# Nanobody variants against an anti-sigma factor antagonist

The target is an anti-sigma factor antagonist from Pseudonocardiaceae: MEDFTDAVALTAREVSAGVVVVAVAGELDMATAPLVEEYVHRRLGDASRALVLDLSGVTFLGSTGINLLISLRAACEAVGAALRLVATTKVVLHPLELTDLTDHFTIVTAVSEAS

The starting nanobody, numbered sequentially rather than by an antibody scheme: QVQLQESGGGLVQPGGSLRLSCAASGFTFRDYWMYWVRQAPEKGLEWVSTISKYGNTTYYKESVKGRFTVSRDNAKNTLYLQMNSLKPEDAAQYYCATVIQGPLFNPRVYRGQGTQVTVSS

In silico complex, binder last:
């Protein structure tokens, strides 16, 4: 099921047993972070091994969005799952570098590398 | 200081029921998602259930869906897991867990000491 607002679109799929990919397209900011948080939590239980957050469609990543990514990594840890990010664009990578958080995540360049 | 204290475990026959509680203190309970996880001997940590901040959205592991009900009372800072139709495969140490956001990108995972559920025929 796709959830949609004016600024963000979300999809999810299971790509292998216990590995769920959630793709985020659009802006990740104060207005959209709560929707993304709820959507990821909907699928967190299916991600028994890993949740892959595909950020390749993200067009803006603000401080609220960065905060969300870190809290989702911790939520995965709380339930015994890993968080992996698909991140290839400056829009995502630059804010992580500026905040010194790149090394806090497992970052891959394609979904195939995350399974 | 953040504390989570599970209780309500015990020995029950197959088909029986238990109600687990998780008393929370040291943080604003109503602001956080809560999780139930379990661990059987010689096994890894296994997710059981998730409940949203206000209790309006709940998720369950497929094998417990329809038998377990997660709920929370935000006025009492308490999380619950009602377990019905218990099976031997449900025997485990049960933990409640949460993630509490600290300042400046500093979330921390908390789990209690757990409560033992034993199912014996």
């Amino acid at each position: 099921m796709e959830d949609f607002t004016d600024a963000v679109a979300l999809t999810a799929r299971e790509v292998s047993a216990g590995v769920v990919v959630v793709a985020v397209a659009g802006e990740l900011d104060m207005a959209t972070a709560p929707l993304v948080e709820e959507y990821v939590h909907r699928r967190l239980g299916d991600a028994s091994r890993a949740l892959v957050l595909d950020l390749s469609g993200v067009t803006f990543l603000g401080s609220t969005g960065i905060n969300l990514l870190i809290s989702l990594r911790a939520a995965c840890e709380a339930v015994g799952a890993a968080l992996r990010l698909v991140a290839t664009t400056k829009v995502v990578l630059h804010p992580l570098e500026l905040t010194d958080l790149t090394d806090h995540f497992t970052i891959v360049t394609a979904v195939s590398e995350a399974s | 200081q953040v504390q989570l204290q599970e209780s309500g475990g015990g020995l029950v026959q197959p088909g029986g029921s238990l109600r687990l509680s998780c008393a929370a203190s040291g943080f604003t309970f109503r602001d956080y998602w809560m999780y139930w996880v379990r661990q059987a001997p010689e096994k890894g940590l296994e997710w059981v259930s998730t409940i949203s901040k206000y209790g309006n959205t709940t998720y369950y592991k497929e094998s417990v869906k329809g038998r377990f009900t997660v709920s929370r009372d935000n006025a009492k800072n308490t999380l619950y897991l009602q377990m019905n139709s218990l099976k031997p495969e449900d025997a485990a140490q049960y933990y409640c867990a949460t993630v509490i956001q600290g300042p400046l990108f500093n979330p921390r995972v908390y789990r209690g000491q757990g409560t033992q559920v034993t199912v014996s025929s």

All structures and binding outcomes here are predicted, not measured.

(1) For binding to the target, V109A in the binder's CDR3 is predicted to be detrimental relative to the starting design, which remains the baseline. Valine rests against target A74, E77 and A78, while the shorter alanine reaches only the last two. Elsewhere, binder Q101 loses its hydrogen bond to target N67, and binder F105 loses contact with target I66, suggesting that the effect spreads along the loop.

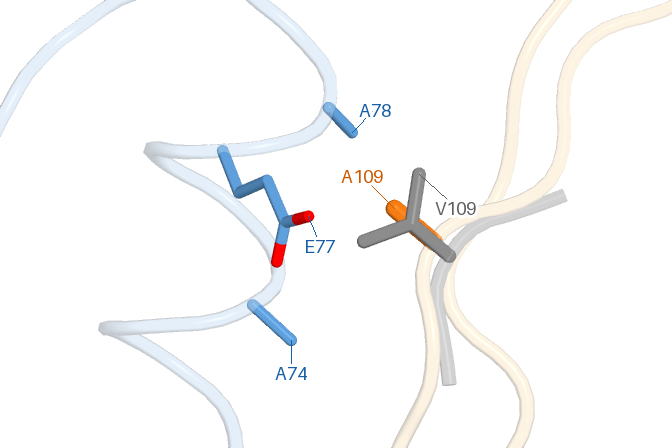
V109A beside target A74, E77 and A78, with the old side chain gray, the new one orange and target residues blue. In every panel, a dashed line is a polar contact in that particular model; the text counts only contacts that most of the models share.

(2) Looking at V109N, the computed binding verdict is unfavorable. Of valine's partners, asparagine keeps only target A78, and binder R111 loses its hydrogen bond to that residue's backbone. A polar amide probably suits this alanine-rich helix face poorly, since it must shed water without gaining a partner.

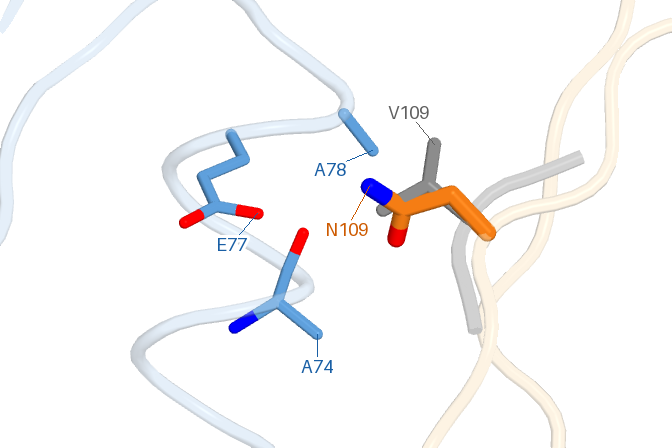
V109N beside target A74, E77 and A78.

(3) The predicted outcome of V109W is a greatly destabilized complex. The nanobody can no longer be placed reliably, so there are no new contacts to inspect. The indole is plausibly too bulky for the space valine occupies against target A74, E77 and A78.

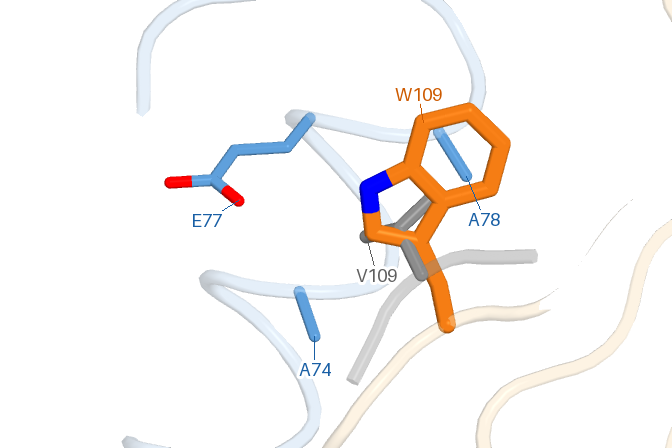
V109W beside target A74, E77 and A78.

(4) Per the model, Y32T in CDR1 boosts affinity for the target, and this variant becomes the baseline. Neither tyrosine nor threonine touches the target consistently. Binder Y35 gains contact with target A78, while binder Q101 loses its hydrogen bond to target N67. The smaller residue may let its neighbors settle differently, but these contacts do not clearly explain the gain.

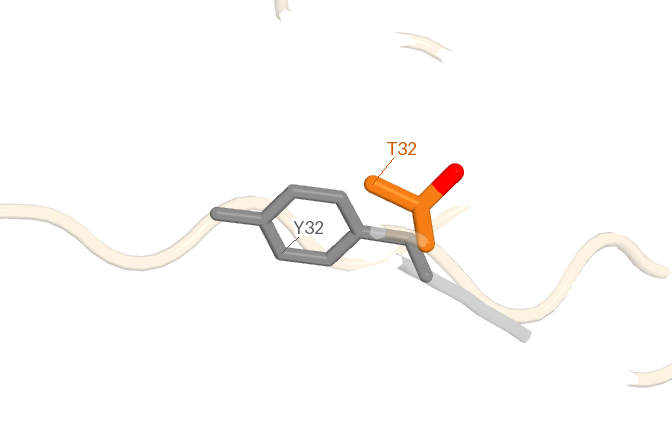
Y32T, with no target residue near enough to draw.

(5) The Y35S variant is expected to bind far less strongly than the baseline. This CDR1 tyrosine hydrogen-bonds to target H41 and lies against H41, A78 and V79. With serine, no dependable binding arrangement emerges. Serine keeps a hydroxyl, but presumably lacks the reach and nonpolar surface to bridge those residues.

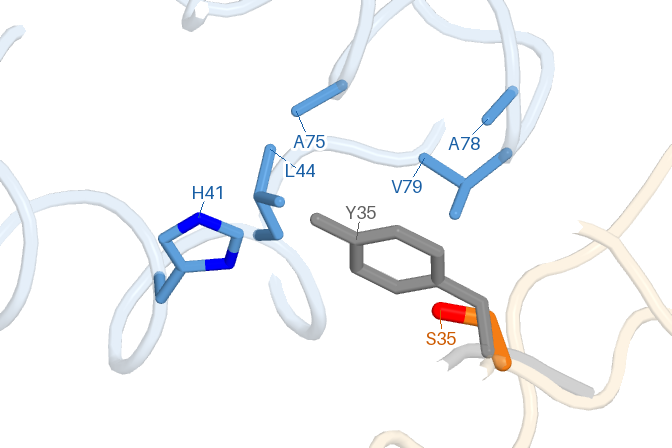
Y35S beside target H41, L44, A75, A78 and V79.

(6) For binding to the target, P103A in CDR3 is predicted to be beneficial, and it joins Y32T in the baseline. Neither residue makes a lasting contact with the target, so contacts offer no explanation. Proline's ring restricts the backbone, and removing it might let the loop adopt a better-fitting shape.

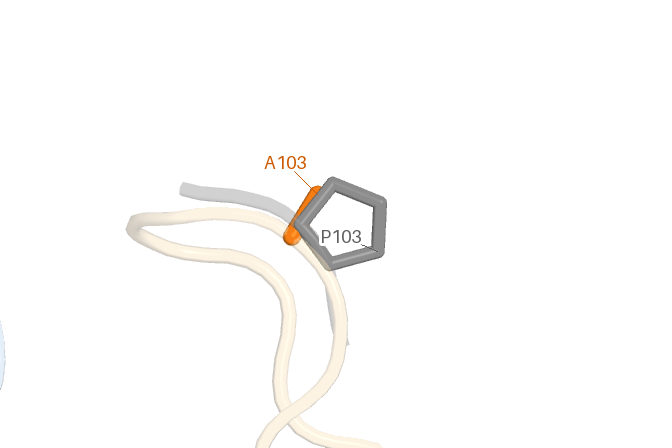
P103A, with no target residue near enough to draw.

(7) Looking at Y35R, the modelled verdict is strongly unfavorable. Tyrosine's hydrogen bond to target H41 and its packing against H41, A78 and V79 give way to an uncertain placement of the whole binder. Arginine has ample length, but a flexible, charged chain is probably a poor substitute for a flat ring on this largely nonpolar patch.

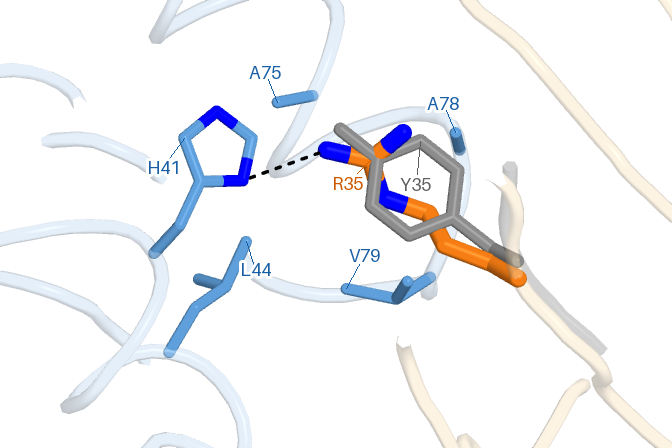
Y35R beside target H41, L44, A75, A78 and V79.

(8) The computed outcome of F105T in CDR3 is a less stable complex. Phenylalanine nestles among target I66, N67, I70, T99 and L101, with a backbone hydrogen bond to N67. Threonine holds no persistent contact at all. Its short, partly polar side chain seems unable to cover this hydrophobic surface.

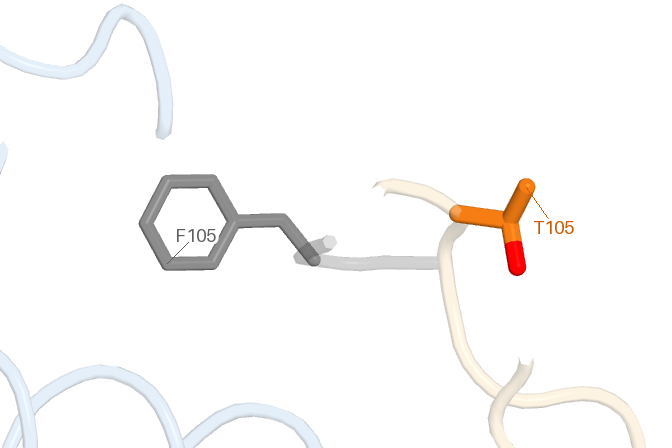
F105T, with the old binder laid onto the new pose and no target residue near enough to draw.

(9) Per the model, F105Y leaves affinity about the same, so the baseline keeps phenylalanine. Tyrosine loses target I70 but retains I66, N67, T99 and L101, along with the backbone hydrogen bond. The shared aromatic ring appears to be what matters, and the added hydroxyl brings no evident advantage.

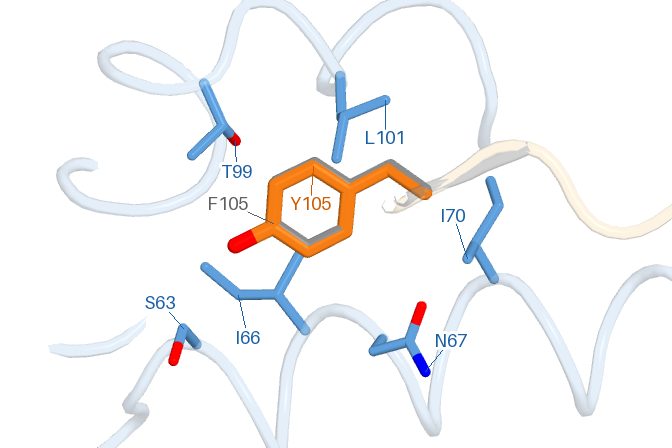
F105Y beside target S63, I66, N67, I70, T99 and L101.

(10) The W33Q variant is predicted to bind much less strongly than the baseline. This CDR1 tryptophan lies across target E37, E38 and H41, whereas glutamine leaves the binder without a well-defined position. Even charged residues offer carbon surface for packing, and a broad, rigid indole likely covers it better than a slender amide side chain.

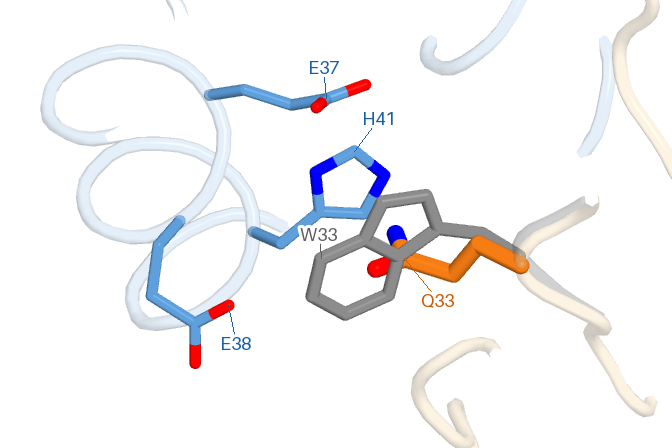
W33Q laid onto the earlier design's pose, beside target E37, E38 and H41.

(11) For binding to the target, Y35V is computed to be highly detrimental. Valine still touches target V79 but gives up A78 and both the packing and the hydrogen bond with H41. Binder R111 also loses its hydrogen bonds to the backbone of target E77 and A78. Hydrophobic character alone apparently falls short without tyrosine's reach and polar tip.

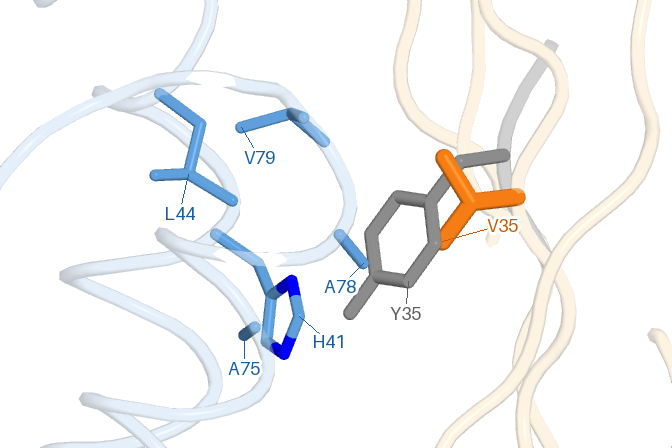
Y35V beside target H41, L44, A75, A78 and V79.

(12) Looking at Q101Y in CDR3, the predicted verdict is very unfavorable. In the current baseline, glutamine hydrogen-bonds to target N67 and S71. Tyrosine bonds to and leans on S71 alone, and binder F105 comes away from target I66, T99 and L101. The larger ring may displace the loop, so that one edit costs another residue much of its packing.

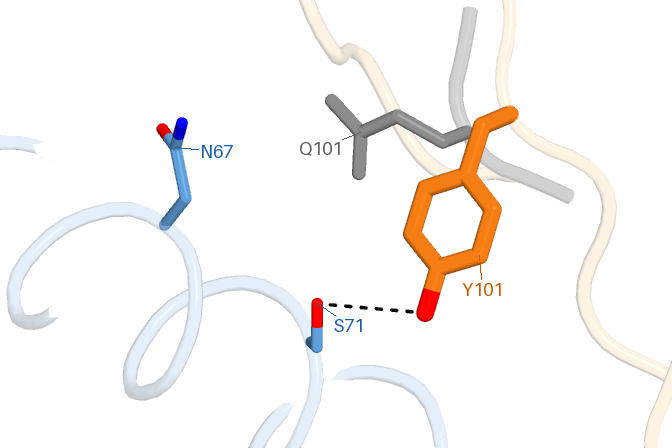
Q101Y beside target N67 and S71.

(13) The modelled outcome of Y35S, now on a baseline carrying P103A, is again a greatly destabilized complex. Where tyrosine engages target H41, A78 and V79, serine yields no trustworthy bound structure. The CDR3 edit evidently does not make up for losing this ring.

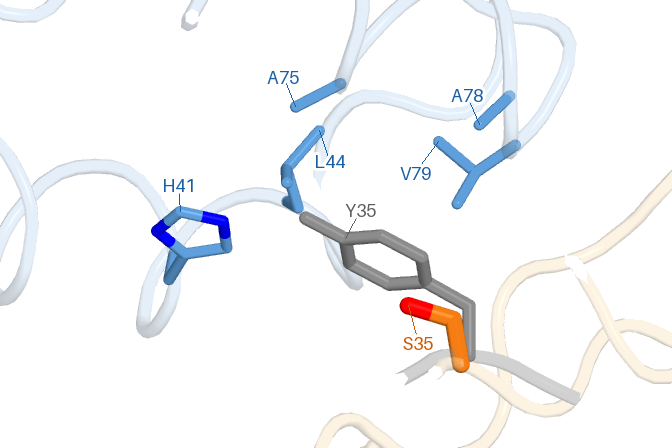
Y35S beside target H41, L44, A75, A78 and V79.

(14) Per the model, F105Q lowers affinity for the target. Glutamine touches only target I70, giving up I66, N67, T99, L101 and the backbone hydrogen bond. It is longer than threonine, but length seems not to replace a broad nonpolar face.

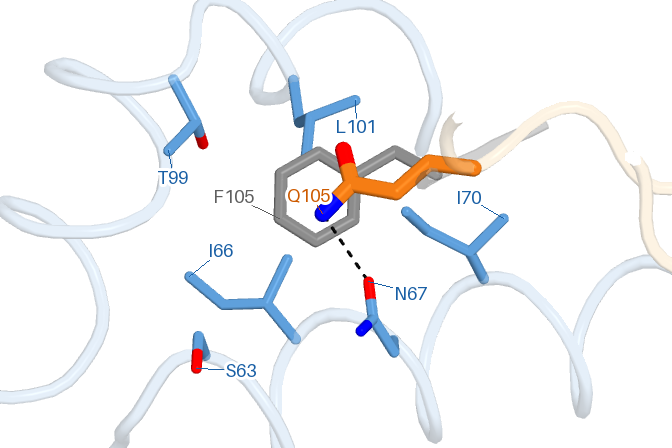
F105Q beside target S63, I66, N67, I70, T99 and L101.

(15) The F105N variant is expected to bind less strongly than the baseline. Asparagine hydrogen-bonds to target N67 but keeps none of phenylalanine's packing. A polar bond that competes with water probably cannot repay the loss of buried hydrophobic surface.

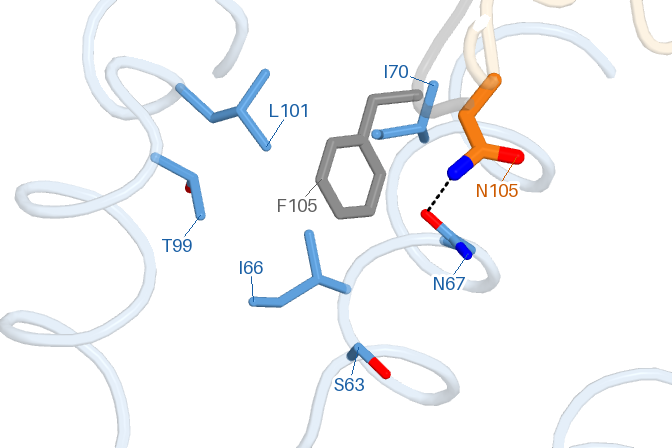
F105N beside target S63, I66, N67, I70, T99 and L101.

(16) For binding to the target, V109A, now alongside Y32T and P103A, is predicted to be beneficial and is carried forward. This time alanine keeps all of valine's partners, target A74, E77 and A78. New contacts join binder Y35 to target L44, binder L104 to target N67, and binder F105 to target S63. Meanwhile, binder Y59 loses a hydrogen bond to target E38, and binder P107 leaves target A74. The same edit is detrimental in variant 1, so its effect depends on the surrounding sequence. Perhaps one or both intervening edits let the binder seat itself in a way that suits a smaller side chain.

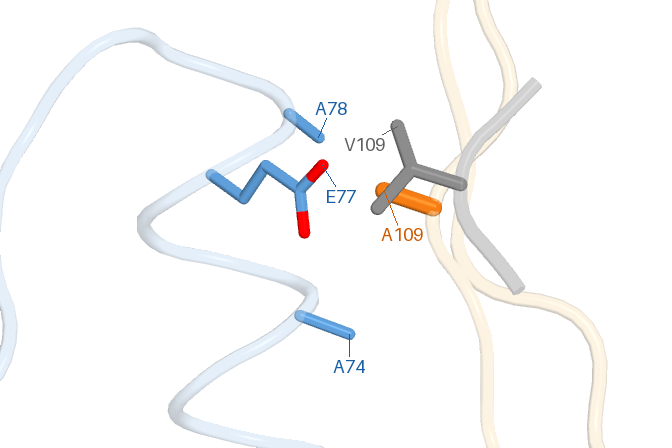
V109A beside target A74, E77 and A78.

The best design overall carries Y32T, P103A and V109A. It has a confidently modelled interface and is predicted to bind far better than the start.

Its sequence is: QVQLQESGGGLVQPGGSLRLSCAASGFTFRDTWMYWVRQAPEKGLEWVSTISKYGNTTYYKESVKGRFTVSRDNAKNTLYLQMNSLKPEDAAQYYCATVIQGALFNPRAYRGQGTQVTVSS

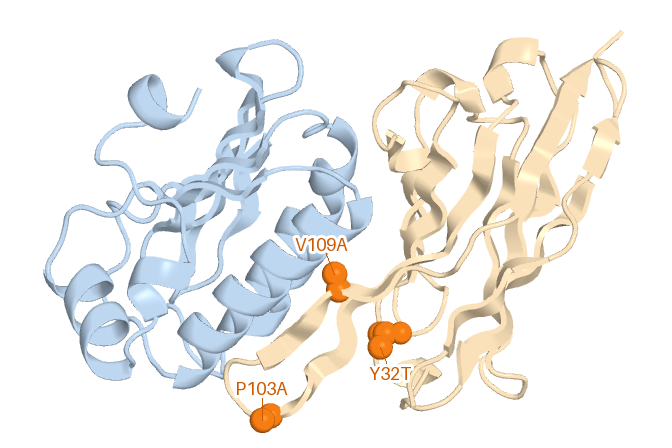
The whole final complex, with the target pale blue, the binder pale orange and the side chains from Y32T, P103A and V109A as orange spheres.

Against this target, the predictions favor aromatic side chains at binder positions 33, 35 and 105. Tryptophan at 33 covers target E38 and H41. Tyrosine at 35 hydrogen-bonds to target H41 while packing against L44, A78 and V79. Phenylalanine at 105, or tyrosine about equally, covers the patch around target I66 and L101. Position 101 favors glutamine, bonded to target N67, over the bulkier tyrosine. The final interface also includes a salt bridge from binder K53 to target E37 and hydrogen bonds from binder R111 to the target backbone at E77 and A78, though no edit tests these positions directly.

Around that core, the predictions favor small residues in the binder: threonine at 32, alanine at 103 and, with those in place, alanine at 109. They argue against asparagine or tryptophan at 109, against trading the ring at 105 for a nonaromatic polar side chain, and strongly against glutamine at 33 or a short or charged residue at 35.